# Substitutions in an antibody Fv against a rat MASP-2 Sushi domain

The target is a Sushi domain of rat mannan-binding lectin serine protease 2.

Target sequence: IDCGPPDDLPNGHVDYITGPEVTTYKAVIQYSCEETFYTMSSNGKYVCEADGFWTSSKGEKSLPVCKP

Starting Fv (chains H: and L:, each numbered sequentially): VH: QVQLQQSGPRLVRPSQTLSLTCAISGDSVSSTFIDWSWIRQSPSRGLEWLGRTIWNGQWDNKYAVSVESRITVNPDTSRNQFTLQLNSVTPEDTALYYCARINYENIYEDDFDYWGQGTLVTVSS VL: QSALTQPASVSGSPGQSITISCTGTSSEVRNLQSVHWYQQHPDKAPKVLLYEDDERASGVSSRFSGSKSGNTASLTISGLQAEDQADYHCQSYASGPRWVFGGGTKLTVL

This is the structural model for those sequences.
Amino acid sequence: IDCGPPDDLPNGHVDYITGPEVTTYKAVIQYSCEETFYTMSSNGKYVCEADGFWTSSKGEKSLPVCKP
Amino acid sequence: QVQLQQSGPRLVRPSQTLSLTCAISGDSVSSTFIDWSWIRQSPSRGLEWLGRTIWNGQWDNKYAVSVESRITVNPDTSRNQFTLQLNSVTPEDTALYYCARINYENIYEDDFDYWGQGTLVTVSS
Amino acid sequence: QSALTQPASVSGSPGQSITISCTGTSSEVRNLQSVHWYQQHPDKAPKVLLYEDDERASGVSSRFSGSKSGNTASLTISGLQAEDQADYHCQSYASGPRWVFGGGTKLTVL
């Protein structure tokens, strides 16, 4: 299983927690907002699940949002 | 049950290399997506993450900015252990050193769930 | 010099509730994300108490609870007991990736 590169986050970036550009089953990524005054809509942590999608702890597959 | 057993010298002279070992039982150093980290603790700085190695199909290392020019974390699969090497130490490196792990296979958890017993290392002439 | 700010000490009497804060105040901690809390008794390694802001680790009393709002996380201990006297550390993520800890809070039970 490989979820492929995660989508870019507007006003943010992604870190590959389990290693650079590692996108296989159970790989972990972390989104962060670029500016400290932005608030992220979720904790920004996503795991590559068996269905081939990056999935948050709440089961969401959509990106977080950086809100000013 | 995972256990982390530390060993290494307790006194190191300035400018020398600090070397510590963390032996693992109940898990493998080469288990996929297990973060094997070194953390130190001092009265002035509290707990300070130093760096980690992780197996993801190859070994990936990340280090804290404050020590990245001097630190190496090495896995040793034949002995099921990992080591810390911190070069060019000064008295500011005196601290209680811990090894610890994160198991990323436990979905959405990035806490350190097992810790070694700690090794107090003094850097002094 | 911690990227996460905790009070240095907190005290309370048996049976009271106390709260320990953890605030990300530096640019290195871009938006306080998942926060973990550790309890550390003297001469012992830290052990996880709460993970993901408010989830209790196995075997941890419901007297320990967590919350997070904005850039501040809180650990609350209700029904304070003598055995709760310990150091408490928060941990979070910093971009890079890197992991960061607070400076630690010494809880005294009087």
């Amino acid at each position: 299983i490989d979820c492929g590169p995660p989508d870019d986050l507007p006003n943010g970036h992604v870190d590959y927690i389990t290693g650079p550009e590692v996108t296989t089953y159970k790989a972990v990524i972390q989104y962060s907002c670029e500016e400290t005054f932005y608030t992220m809509s979720s904790n920004g942590k996503y795991v590559c699940e068996a269905d081939g999608f990056w999935t948050s702890s709440k089961g969401e597959k959509s990106l977080p949002v950086c809100k000013p | 049950q995972v256990q982390l057993q530390q060993s290494g010298p307790r006194l190191v002279r300035p400018s020398q290399t600090l070397s510590l070992t963390c032996a693992i039982s109940g898990d493998s150093v080469s288990s996929t997506f297990i973060d094997w980290s070194w953390i130190r603790q001092s009265p002035s700085r509290g707990l300070e993450w130093l760096g980690r190695t992780i197996w993801n199909g190859q070994w990936d290392n990340k280090y804290a900015v404050s020590v990245e020019s001097r630190i190496t974390v090495n896995p040793d699969t034949s002995r099921n252990q990992f080591t810390l090497q911190l070069n060019s130490v000064t008295p500011e490196d005196t601290a209680l050193y811990y090894c610890a792990r994160i198991n990323y296979e436990n979905i959405y958890e990035d806490d350190f769930d097992y810790w070694g017993q700690g090794t107090l290392v003094t850097v002094s002439s | 010099q911690s990227a996460l700010t905790q009070p240095a000490s907190v005290s309370g009497s048996p049976g009271q509730s106390i709260t320990i804060s953890c605030t990300g105040t530096s640019s290195e901690v871009r938006n306080l994300q998942s926060v973990h809390w550790y309890q550390q008794h003297p001469d012992k390694a830290p052990k996880v108490l709460l993970y993901e802001d408010d989830e209790r680790a196995s075997g941890v009393s419901s007297r320990f609870s967590g919350s997070k709002s904005g850039n501040t996380a809180s650990l609350t201990i209700s029904g304070l007991q003598a055995e709760d006297q310990a150091d408490y550390h928060c941990q979070s993520y910093a971009s890079g990736p890197r992991w960061v800890f607070g400076g630690g809070t010494k809880l005294t039970v009087l």

All structures and binding effects here come from computation, not measurement.

## S to Y at position L:95

This substitution is expected to enhance affinity greatly. In CDR-L3, L:S95 hydrogen-bonds to target H13 and D15, whereas tyrosine rests against H13. A broad ring may suit this strand surface, although new contacts elsewhere, including L:N31 with target C33, could contribute. The candidate becomes the parent sequence.

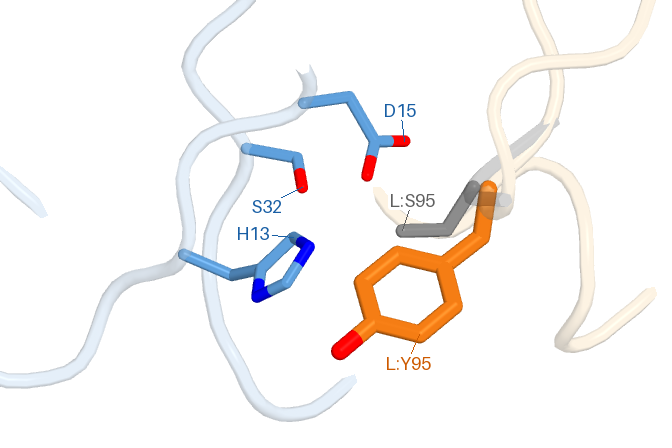
S to Y at L:95 near target H13, D15 and S32, with the old side chain gray, the new one orange and target residues blue. Here and below, any dashes link polar atoms that lie close in one sampled model; only those that persist from model to model count as bonds in the text.

## Y to E at position H:108, Y to G at position L:95

The pair scores level with the parent sequence, which is kept. Glutamate in CDR-H3 hydrogen-bonds to target S57 but gives up E49 and S56, while glycine loses target H13. New contacts from H:I107 to target V28 and K45 may compensate for the missing rings.

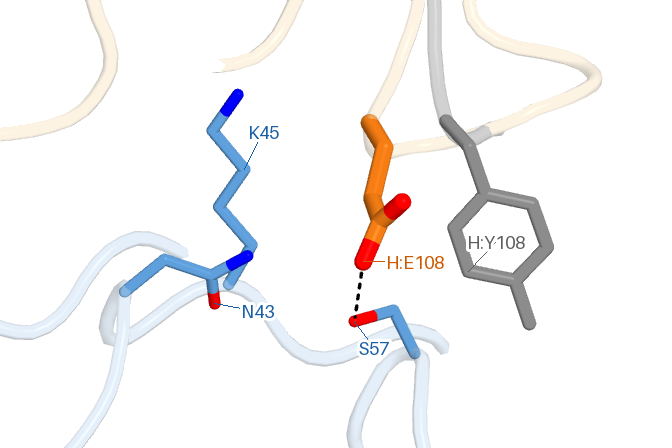
Y to E at H:108 near target K45 and S57, with the old binder overlaid on the new pose.

## Y to G at position L:95, G to R at position L:96

This candidate scores far below the parent sequence. The ring contact with target H13 disappears, and arginine only keeps the backbone hydrogen bond to D15 that glycine already makes. Since L:G95 is tolerated in the previous pairing, arginine may strain the loop, but its effect is not isolated.

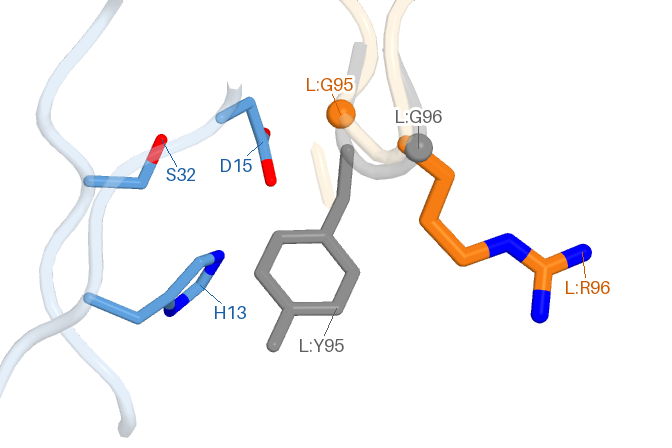
Y to G at L:95 and G to R at L:96, beside target H13 and D15.

## I to Y at position H:107, E to R at position H:109

Together these CDR-H3 substitutions are computed to be favorable, and both enter the parent sequence. H:I107 lies against target K26 and V47; tyrosine leaves V47 but adds a hydrogen bond to K26, something an isoleucine side chain cannot offer. Either residue at H:109 only grazes target K45, so the contacts suggest tyrosine matters more.

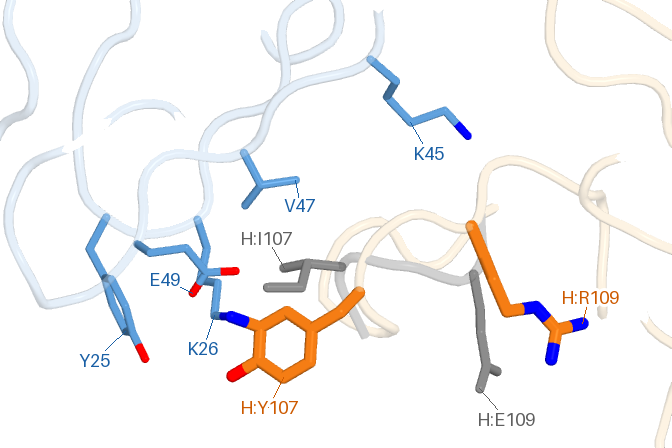
I to Y at H:107 and E to R at H:109, with target K26, K45 and V47.

## Y to K at position H:108, Y to G at position L:95

The combination underperforms in silico and is dropped. H:Y108 covers target V47 and T55 through S57 and hydrogen-bonds to E49. The slimmer lysine retains only S57 and a backbone bond to K45. Glycine again loses target H13, so either substitution could carry the cost.

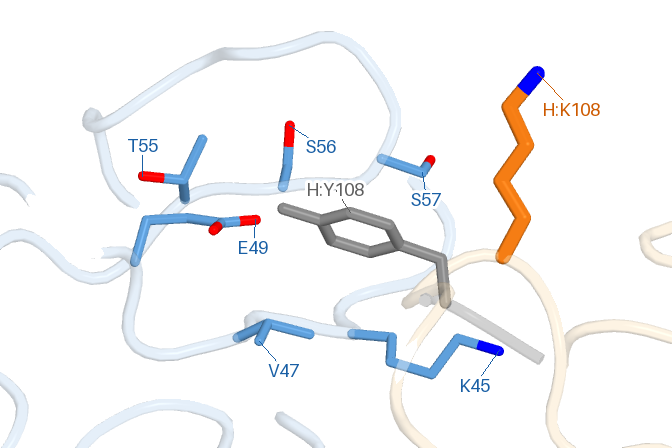
Y to K at H:108 among target V47, E49, T55 and S57.

## N to S at position H:56, E to W at position L:52

Predicted affinity is essentially unchanged, and neither substitution is kept. Serine in CDR-H2 preserves asparagine's hydrogen bond to the target T18 backbone and its contact with V22. In CDR-L2, tryptophan trades a salt bridge to target K45 and a hydrogen bond to N43 for packing against both and S57, perhaps an even exchange.

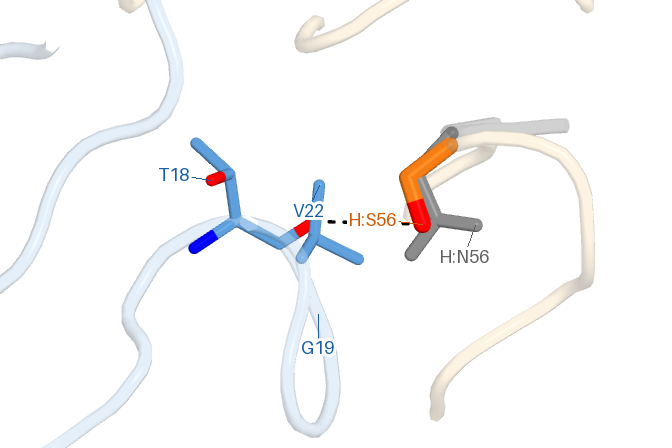
N to S at H:56 beside target T18, G19 and V22.

## N to R at position L:31, Y to D at position L:93

These substitutions are expected to reduce affinity sharply. L:Y93 hydrogen-bonds to target D15 and lies across D15, I17 and Q30, while aspartate scarcely reaches Q30 and may repel D15. Arginine in CDR-L1 also gives up target C33. Losing the tyrosine looks the likelier cause, though the pair cannot establish that.

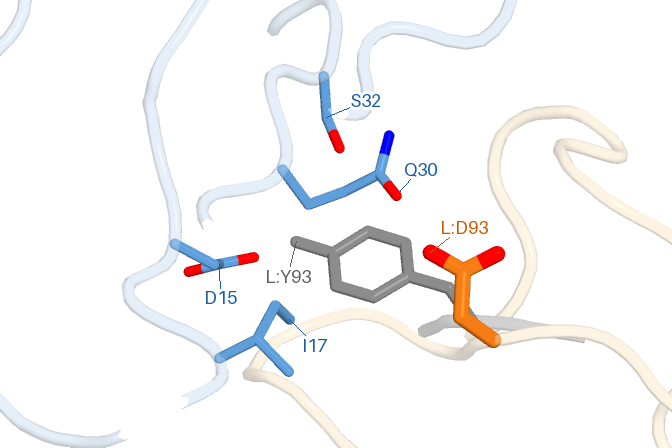
Y to D at L:93 near target D15, I17 and Q30.

## Y to K at position H:107, N to K at position L:31

With both lysines, the candidate scores below the parent sequence. H:K107 abandons target K26 for a salt bridge with E49, and L:K31 moves from target C33 to Y38. Elsewhere, contacts with target V22 are lost and L:E28 approaches the like-charged target E35, which may outweigh the gains.

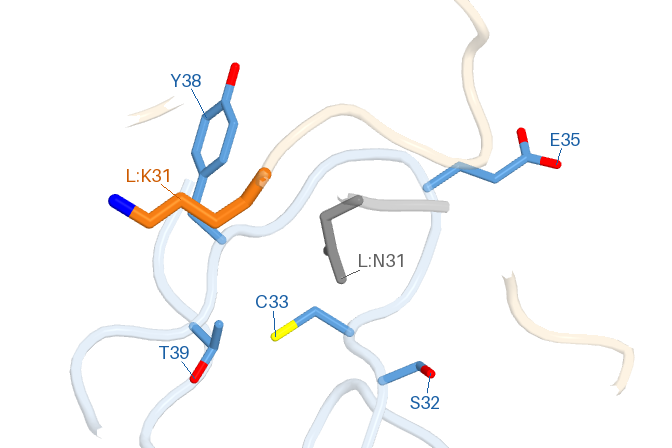
N to K at L:31 with target C33, E35 and Y38.

## N to L at position L:31

Leucine is computed to be neutral, so the parent sequence stands. It exchanges asparagine's contact with target C33 for Y38 and T39. This loop surface apparently accepts either a polar or a hydrophobic side chain of moderate size.

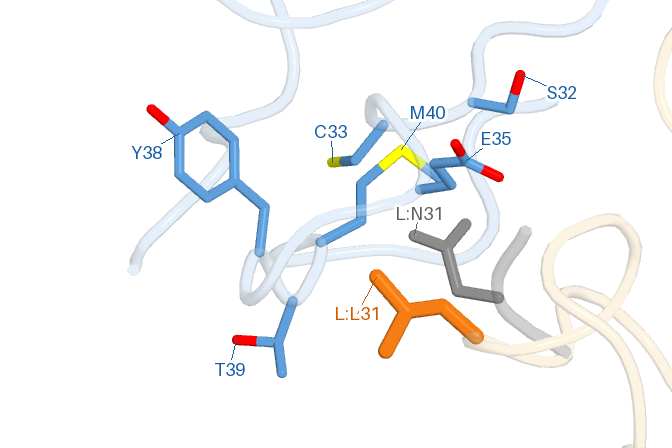
N to L at L:31 near target C33, Y38 and T39.

## Y to I at position H:107

The reversion is computed to be unfavorable. Isoleucine touches target V47 but loses tyrosine's packing and hydrogen bond with K26. Because H:R109 stays in place, this comparison isolates a predicted benefit of H:Y107, which is retained.

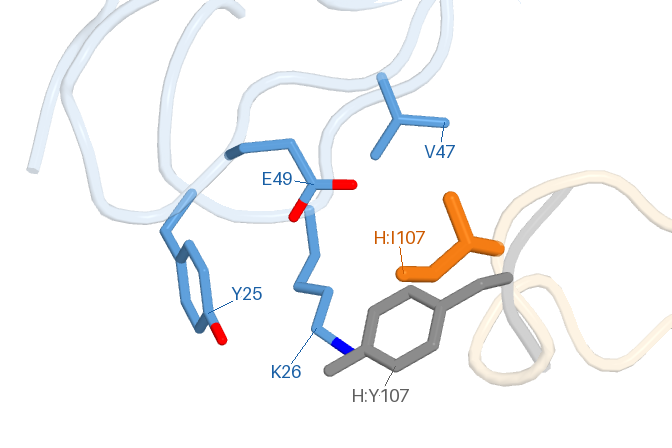
Y to I at H:107 beside target K26 and V47.

## Q to N at position L:33

Shortening this CDR-L1 amide leaves expected affinity about the same, and glutamine stays. Its hydrogen bond to the target Y31 backbone gives way to bonds with Q30 and the G44 backbone. Nearby polar partners seem able to accommodate either length.

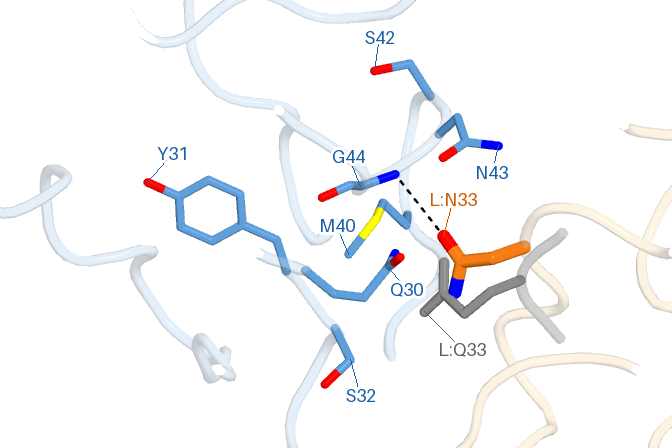
Q to N at L:33 among target Q30, Y31 and G44.

## N to W at position H:56

Tryptophan underperforms the parent sequence in silico. It spreads over target G19, P20 and V22 but forfeits the hydrogen bond to the T18 backbone. Asparagine and serine both make that bond, suggesting that it is worth more here than added bulk.

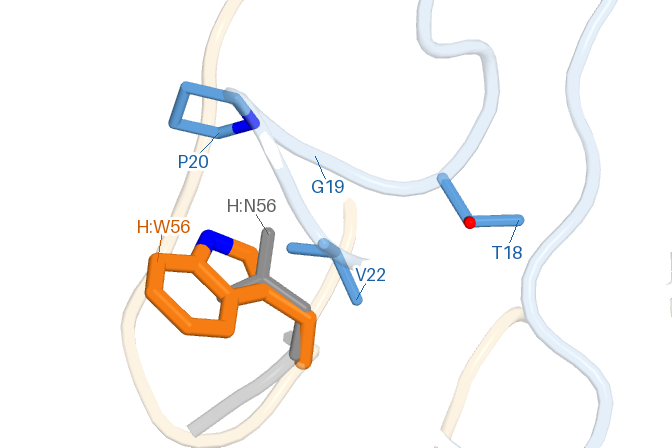
N to W at H:56 with target T18, G19, P20 and V22.

## R to Y at position L:30

This candidate scores slightly above the parent sequence and replaces it. Arginine in CDR-L1 hydrogen-bonds to the target E34 backbone, whereas tyrosine settles against C33, E35 and T36. Neighboring L:N31 gains contacts with target T39 and M40. Wider coverage of this loop may narrowly outweigh the lost hydrogen bonding.

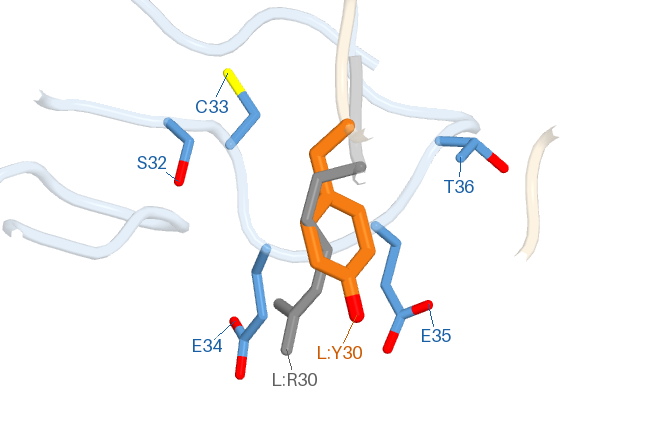
R to Y at L:30 alongside target C33, E34, E35 and T36.

## D to G at position H:110

Glycine is expected to reduce affinity slightly and is not adopted. It removes aspartate's packing and salt bridge with target K45. The penalty may be small because L:E52 also pairs with that lysine.

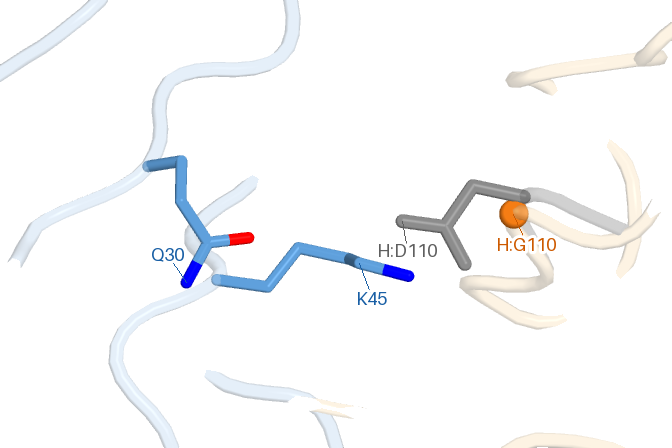
D to G at H:110 near target Q30 and K45.

## The resulting design and the target's preferences

The best design carries H:Y107, H:R109, L:Y30 and L:Y95. It scores far above the starting Fv, and its interface is predicted with confidence.

Final sequence: VH: QVQLQQSGPRLVRPSQTLSLTCAISGDSVSSTFIDWSWIRQSPSRGLEWLGRTIWNGQWDNKYAVSVESRITVNPDTSRNQFTLQLNSVTPEDTALYYCARINYENYYRDDFDYWGQGTLVTVSS VL: QSALTQPASVSGSPGQSITISCTGTSSEVYNLQSVHWYQQHPDKAPKVLLYEDDERASGVSSRFSGSKSGNTASLTISGLQAEDQADYHCQSYAYGPRWVFGGGTKLTVL

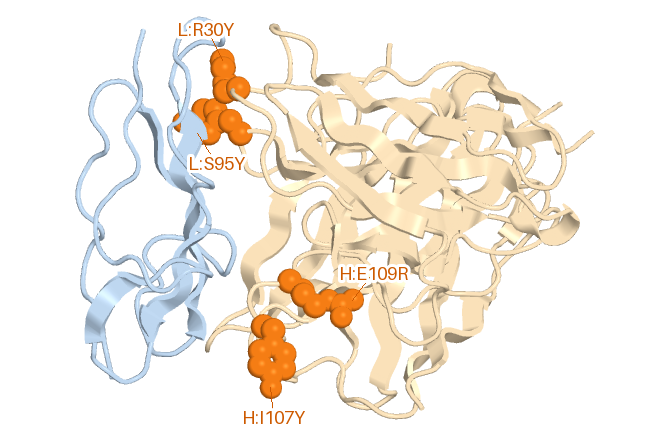
The final complex, with the target pale blue, the binder pale orange and substituted side chains as orange spheres.

The predictions favor tyrosines that combine broad contact with optional hydrogen bonding. The largest gain comes from L:Y95 against target H13, although one pairing tolerates glycine there. L:Y93 covers target D15, I17 and Q30, and L:Y30 adds a little along C33 to T36. In CDR-H3, H:Y108 spans target V47 and T55 to S57. Tyrosine also beats isoleucine at H:107, but its bond to target K26 is absent from the final model, leaving the reason uncertain.

Among polar positions, the models favor a small hydrogen-bonding residue at H:56 and, mildly, aspartate at H:110 facing target K45. L:31 accepts leucine, and L:33 either amide. H:F33, H:Y104 and L:W99 provide aromatic contacts around target I17 and T18, but remain untested.

The predictions argue against tryptophan at H:56 and, on evidence from paired substitutions only, against aspartate at L:93 or basic residues at L:31, L:96, H:107 and H:108.